Researcher: The target is pseudoazurin, a bacterial copper protein that carries electrons. The site is mostly loops, where small hydrophobic patches lie among lysines and arginines, so a binder has to cover nonpolar surface while accommodating the charges around it.

The target sequence is: MKFKTVAAAALMSLAAMPALAETFEVKMLNRGETGNMVFEPRFVAAQVGDTVRFVPTDKGHSAESIDEMLPEGQEAFKGRINEEIEIELTAEGVMGVECKPHTALGMVMAIQVGDAPVPEGFLDVKLPRKAASTFEEIVDENLGES

The starting binder, a 67-residue minibinder, is: GKVSFEELENAFYDLLEEAAENDENADTIDEIFDEVDDYDDEEAMRSAFKRLAKAFGFEEYYAYYFQ

Co-folded model of the target and the binder:
Amino acid sequence: MKFKTVAAAALMSLAAMPALAETFEVKMLNRGETGNMVFEPRFVAAQVGDTVRFVPTDKGHSAESIDEMLPEGQEAFKGRINEEIEIELTAEGVMGVECKPHTALGMVMAIQVGDAPVPEGFLDVKLPRKAASTFEEIVDENLGES
Amino acid sequence: GKVSFEELENAFYDLLEEAAENDENADTIDEIFDEVDDYDDEEAMRSAFKRLAKAFGFEEYYAYYFQ
Repeated sequence: MKFKTVAAAALMSLAAMPALAETFEVKMLNRGETGNMVFEPRFVAAQVGDTVRFVPTDKGHSAESIDEMLPEGQEAFKGRINEEIEIELTAEGVMGVECKPHTALGMVMAIQVGDAPVPEGFLDVKLPRKAASTFEEIVDENLGES
Repeated sequence: GKVSFEELENAFYDLLEEAAENDENADTIDEIFDEVDDYDDEEAMRSAFKRLAKAFGFEEYYAYYFQ
């Protein structure tokens, strides 16, 4: 009886352990599936506690959070050119990420953390035309807004 | 006369791609783009292009793009 109680508590501890946190790799590419100067994938659906790794597969890129597209409780980040960085996701929401050198070419991506809906005004953030258009495509394709 | 915005954009990103192959250039590239406020503004892009070309010794080669 004592051993079963202890074993049940240990199993409850193991059962209470979260599933292993996932690390999602996002490549920074000169040429990818959706065009030139892209994050690939350009959309990640993740959970709080997961990690996104931005990999400079091709040189000349960086990954940085867009202040107006940053969930409350998520720290802003700014990677350097050619830097591989890992970002821990700490808040539910939808986060926008840009490659600063190529934002004018539409090099952006979005991360949905949890089942968070697209925030009001997300697509109204002031951005270069190609970046704004790319976010519209990402939202339309992955978040079902309408 | 002036080059088209598309010609400027292509030349600028070709130079950026070449410059970024050398990791020693990363800090300079970061500094240039930290100071750009509006990528849709042709004059802002031309200014960044001139700074990039100057920093890497290609200013004379690309000079006609700065007009």

Modeller: Every structure and binding effect discussed here is computed, and none is measured.

Researcher: The first trial combines Y13K, L16I and A26E. Binder Y13 hydrogen-bonds to the target's P101 backbone and lies against H102 and L105. Binder L16 also meets H102, and A26 grazes target I81. What happens?

Modeller: Predicted affinity falls sharply. No reliable bound arrangement emerges, and with three changes at once, none can be singled out. The starting binder remains the parent sequence.

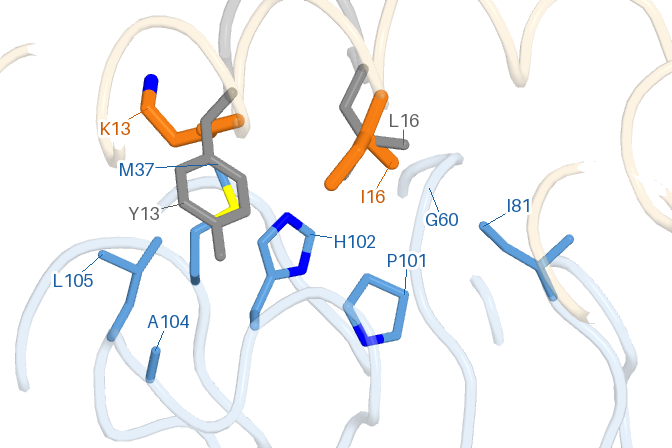
Y13K and L16I near target P101, H102 and L105, with old side chains gray, new ones orange and target residues blue. Dashes in these pictures mark polar contacts in a single prediction; the discussion ignores those that don't recur across predictions.

Researcher: What about F12Y, E17Q and D38Y? Binder F12 and D38 have no lasting contact, and E17 only brushes target N30 and M37.

Modeller: Predicted affinity rises, and all three enter the parent sequence. Binder Y38 hydrogen-bonds to target E98 and rests against it, K100, T103, L127 and P128. Binder Q17 bonds to the target's K59 backbone, while Y12 makes no consistent contact. Binder Y13 and D40 lose their hydrogen bonds to the target backbone. The surface newly covered by Y38 may outweigh that, though the credit cannot be divided here.

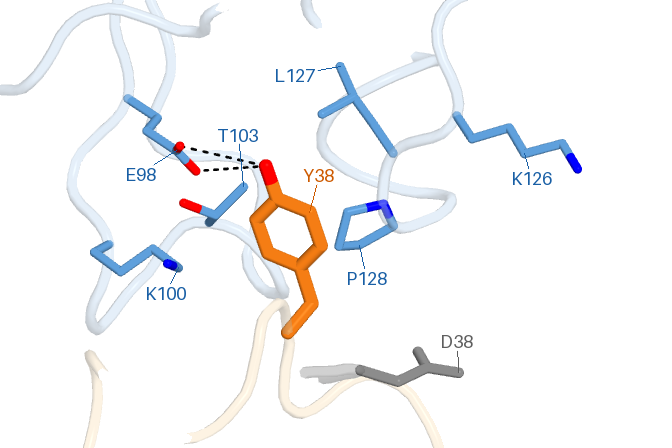
D38Y with target E98, K100, T103, L127 and P128.

Researcher: Binder D30 touches target R80 and I81, forming a salt bridge with the arginine and a hydrogen bond to the isoleucine's backbone. How does D30V fare?

Modeller: It is predicted to bind far worse, with no dependable placement on the target. Valine's side chain can supply neither polar interaction, which is the likely cause.

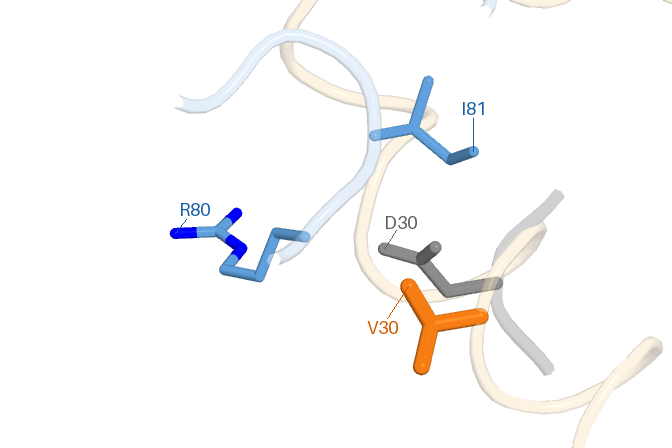
D30V beside target R80 and I81.

Researcher: And L16I alone, where the binder's leucine lies against target H102?

Modeller: Predicted affinity is lower. The isoleucine touches target P101 as well as H102, so lost contact does not explain it. Branching close to the backbone may suit this helical position less well.

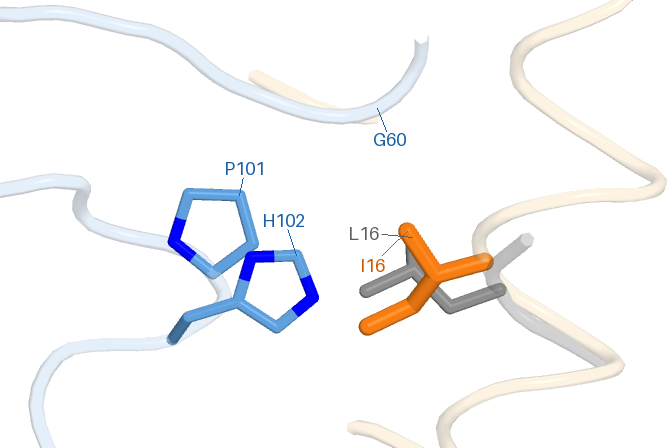
L16I beside target P101 and H102.

Researcher: Take Y38Q. The binder's tyrosine bonds to target E98 and covers the patch from K100 and T103 to L127 and P128.

Modeller: That design is inferior by the score. Glutamine hydrogen-bonds to the target's K100 backbone, and binder Y12 gains a bond to the P101 backbone, but the ring's packing is gone. Hydrogen bonds alone apparently cannot replace it.

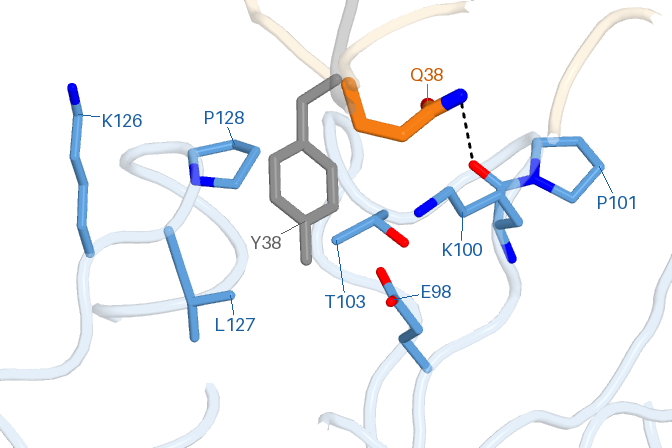
Y38Q with target E98, K100, T103 and P128.

Researcher: In this parent sequence, binder A26 sits against target I81. What does A26F do?

Modeller: Predicted affinity falls steeply, and the complex has no trustworthy structure. A bulky, rigid ring may not fit beside I81, even though both side chains are hydrophobic.

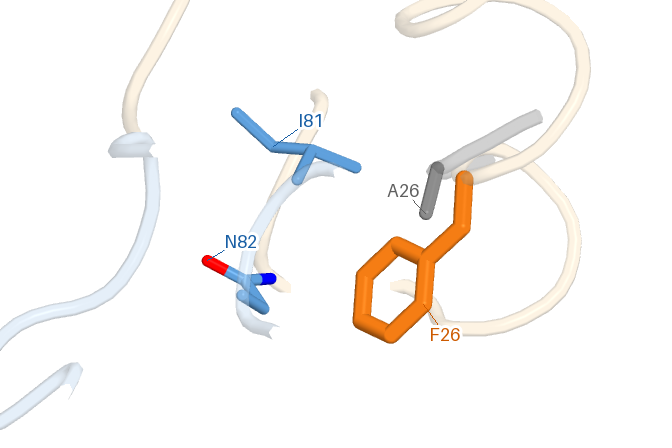
A26F near target I81 and N82.

Researcher: What about Y13K by itself? Binder Y13 now rests on target H102 and L105, without its original hydrogen bond.

Modeller: It is predicted to bind better, and K13 joins the parent sequence. The lysine lies along target M37 and L105, probably using its hydrocarbon stem. Elsewhere, binder E9 gains a salt bridge to target K130, binder Y12 bonds to the P101 backbone, and binder Q17 switches from target K59 to N30, while D23 and A26 lose contacts. Removing the ring may let the first helix settle differently. A change from an unsuccessful combination can thus help in another setting.

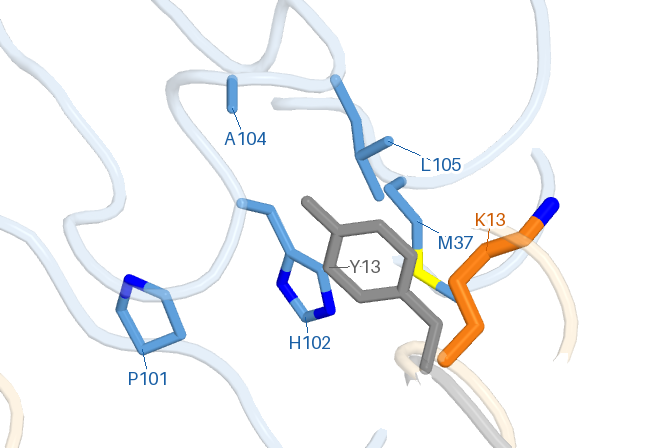
Y13K with target M37, H102 and L105.

Researcher: Consider L16E, A20H and I29M together. Binder L16 touches target P101 and H102, the backbone of A20 bonds to target N82, and I29 meets target I81.

Modeller: Predicted affinity is much lower, and the binder finds no convincing position. A charge on a nonpolar contact or added bulk near the target could each be responsible, but this trial cannot separate the changes.

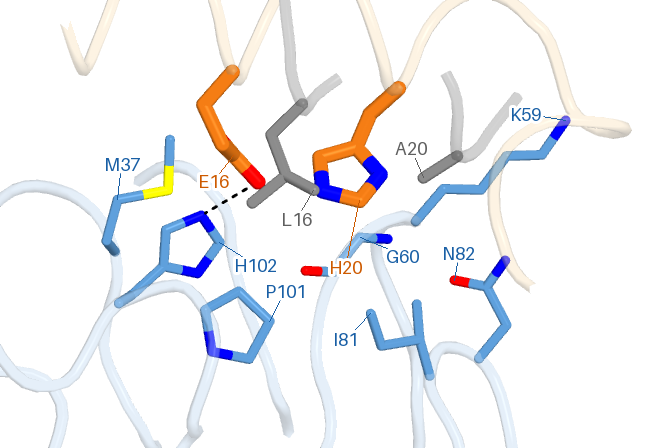
L16E and A20H near target K59, N82, P101 and H102.

Researcher: Binder Y38 now bonds to the target's K100 backbone and contacts K100, T103, A104 and P128. What follows from Y38F?

Modeller: Predicted affinity falls. Phenylalanine keeps only target K100 and P128, and binder V36 loses its hold on K100. The hydroxyl seems to help seat both the ring and its loop. Together with the glutamine result, this suggests the position needs packing and hydrogen bonding at once.

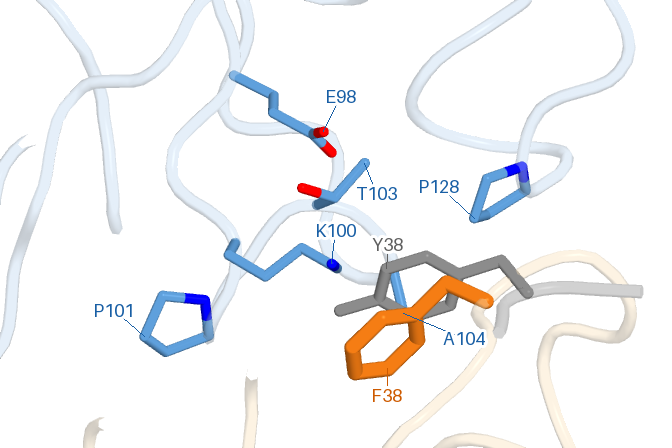
Y38F with target K100, T103, A104 and P128.

Researcher: How about F33V, where the binder's ring lies on target K100 and P101?

Modeller: It is far inferior by the score. Valine reaches the same residues, but binder D30 trades its interactions with target R80 and the I81 backbone for a salt bridge to K78. Binder D34 also ends up near the like-charged target E64. The smaller side chain probably lets the second helix shift.

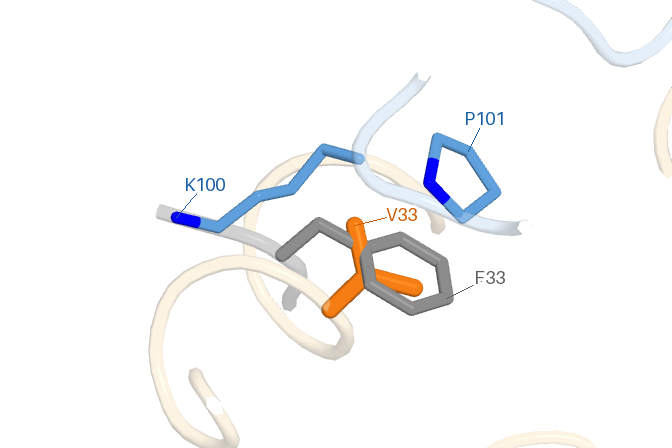
F33V against target K100 and P101.

Researcher: Another trial combines L16Y, D30K and V36R. Binder L16 covers target P101 and H102, D30 engages target R80 and I81, and V36 touches target K100 and bonds to it through its own backbone.

Modeller: This design is predicted to bind much worse, and its docking is unresolved. It enlarges position 16 and brings positive charges toward target R80 and K100. Either crowding or repulsion is plausible, but neither is isolated.

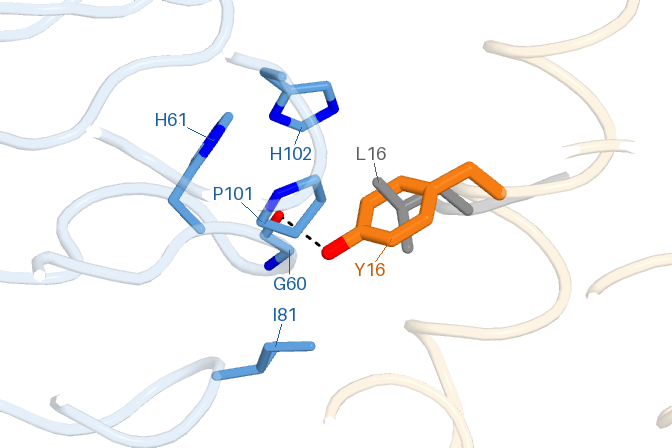
L16Y near target I81, P101 and H102.

Researcher: What does I29M do alone, given binder I29's contact with target I81?

Modeller: Predicted affinity drops a long way. Methionine keeps I81 and reaches target P101, yet binder E21 loses its backbone bond to target K59, and binder V36 lets go of K100. A longer side chain here may disturb the fit farther away.

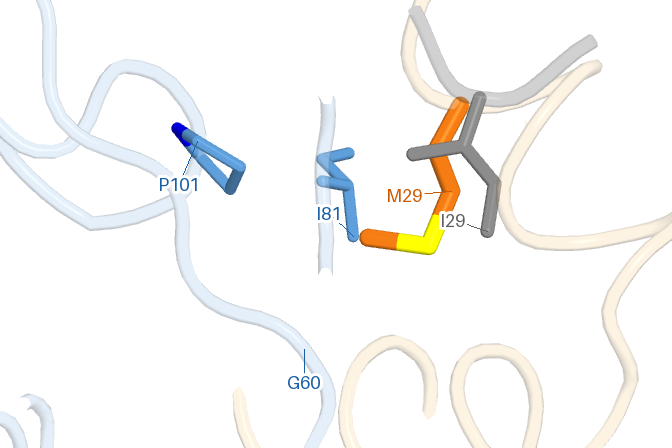
I29M with target I81 and P101.

Researcher: Binder D41, in the third helix, touches target P128 and bonds to the R129 backbone. What about D41E?

Modeller: Predicted affinity is higher, so E41 is carried forward. It preserves those contacts and adds a salt bridge with target R129. The extra methylene probably brings the carboxylate within reach of the arginine's charge.

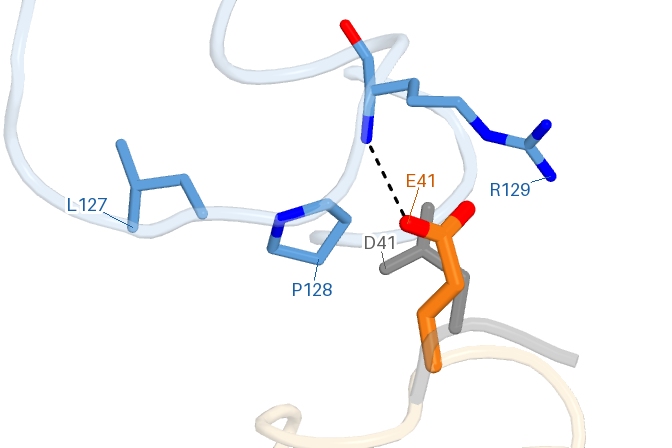
D41E beside target P128 and R129.

Researcher: Binder A20 bonds to target N82 through its backbone. How does A20K compare with the parent sequence?

Modeller: It is predicted to bind far worse, with no credible complex. Lysine has the same backbone groups, so the trouble is presumably its length where the chains come close, or its charge near target K59.

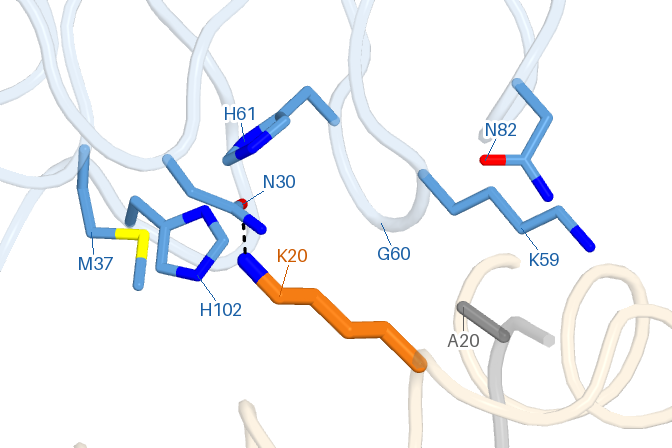
A20K near target K59, G60 and N82.

Researcher: What about Y38F with E41 present? The binder's tyrosine still bonds to the target's K100 backbone and covers K100, T103, A104 and P128.

Modeller: Here predicted affinity falls heavily. The ring only skims target K100 and P128, binder V36 again loses K100, and binder M45 leaves target A104. This supports the idea that the hydroxyl anchors the region.

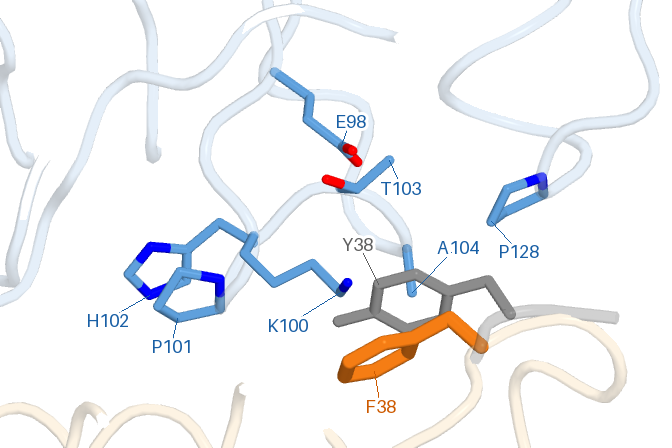
Y38F with target K100, A104 and P128.

Researcher: And A26E on its own, where the binder's alanine now makes only slight contact with target I81?

Modeller: Predicted affinity is about the same, so the parent sequence keeps alanine. Glutamate contacts target I81 and N82 and hydrogen-bonds to N82. Unlike phenylalanine, it may bend to fit, with the cost of shedding water offsetting its new bond.

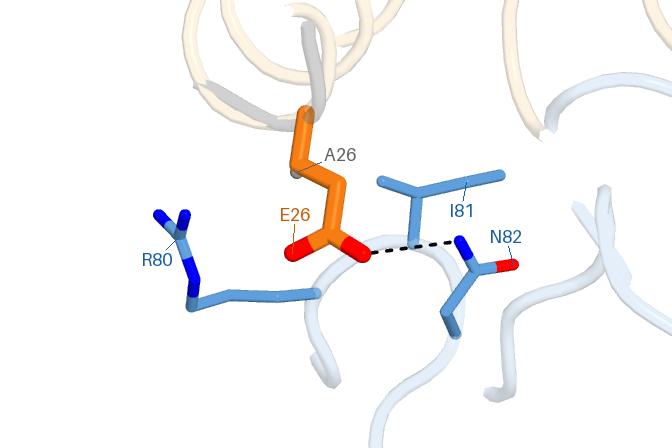
A26E beside target I81 and N82.

Researcher: What happens with I29V, which shortens the binder side chain resting on target I81?

Modeller: The design is greatly inferior by the score. Valine still touches I81, so the contacts do not account for the loss. Since methionine also fares poorly, isoleucine's particular size and shape seem to matter.

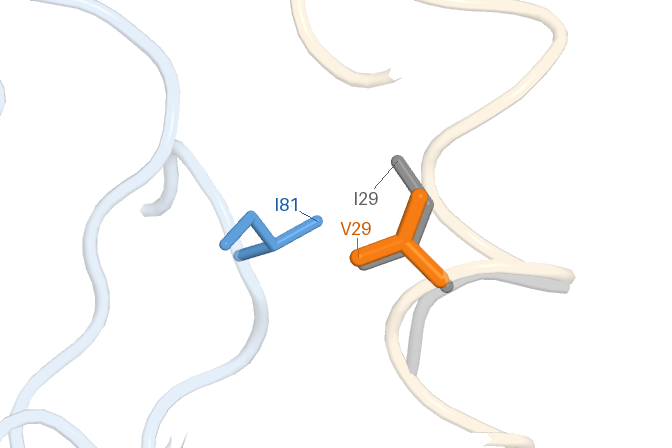
I29V against target I81.

Researcher: Binder E41 touches target P128 and engages both the backbone and the charge of R129. What does E41Y give?

Modeller: Predicted affinity is lower. Tyrosine lies on target L127 and P128 and bonds to the K126 backbone, but abandons R129. Binder F5 gains target A104, while binder V36 loses its bond to K100 and Y39 leaves K126. The new packing apparently cannot make up for these losses.

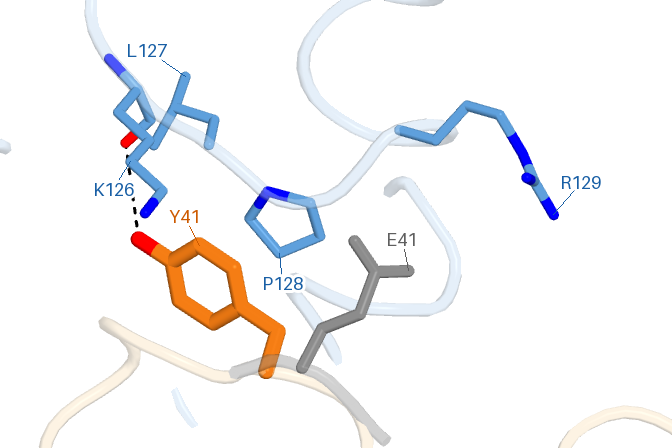
E41Y with target K126, L127, P128 and R129.

Researcher: And M45L, where the binder's methionine rests against target A104?

Modeller: Predicted affinity is essentially unchanged, and methionine stays. Leucine scarcely reaches A104, which suggests that this contact contributes little.

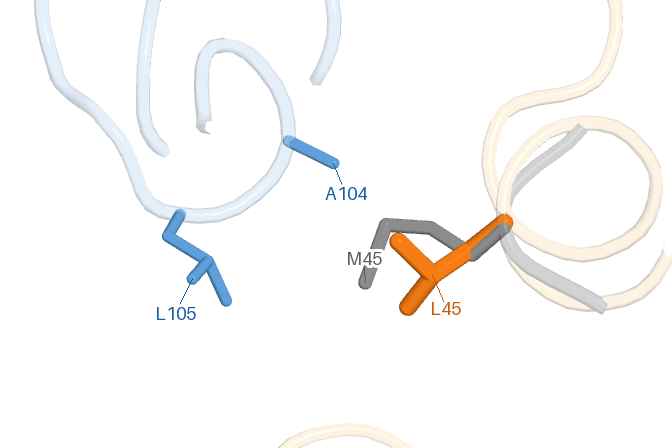
M45L near target A104 and L105.

Researcher: Which design comes out best overall?

Modeller: The one carrying F12Y, Y13K, E17Q, D38Y and D41E. It is predicted to bind far better than the starting binder, with a confidently modelled interface.

Its sequence is: GKVSFEELENAYKDLLQEAAENDENADTIDEIFDEVDYYDEEEAMRSAFKRLAKAFGFEEYYAYYFQ

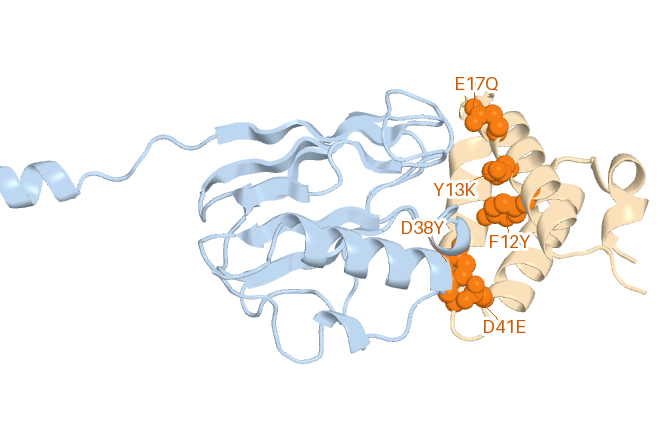
The final complex, with the target pale blue, the binder pale orange and side chains that differ from the start as orange spheres.

Researcher: What does this target want from a binder?

Modeller: The predictions favor a closely fitted hydrophobic center: binder L16 on target P101 and H102, I29 on target I81, and F33 on target K100 and P101. Beside it, they favor tyrosine at binder position 38, offering both ring and hydroxyl, and lysine over tyrosine at 13. Acidic side chains at binder positions 30 and 41 pair with target R80 and R129, with glutamate giving the better reach at 41. Binder Y12 and Q17 add hydrogen bonds, though their separate value is untested.

The predictions argue against reshaping the central side chains, removing those acids or the hydroxyl at 38, and placing lysine at 20 or a large ring at 26. There is more latitude at 45, and 26 tolerates glutamate, but an added contact appears to help only when the surrounding fit survives.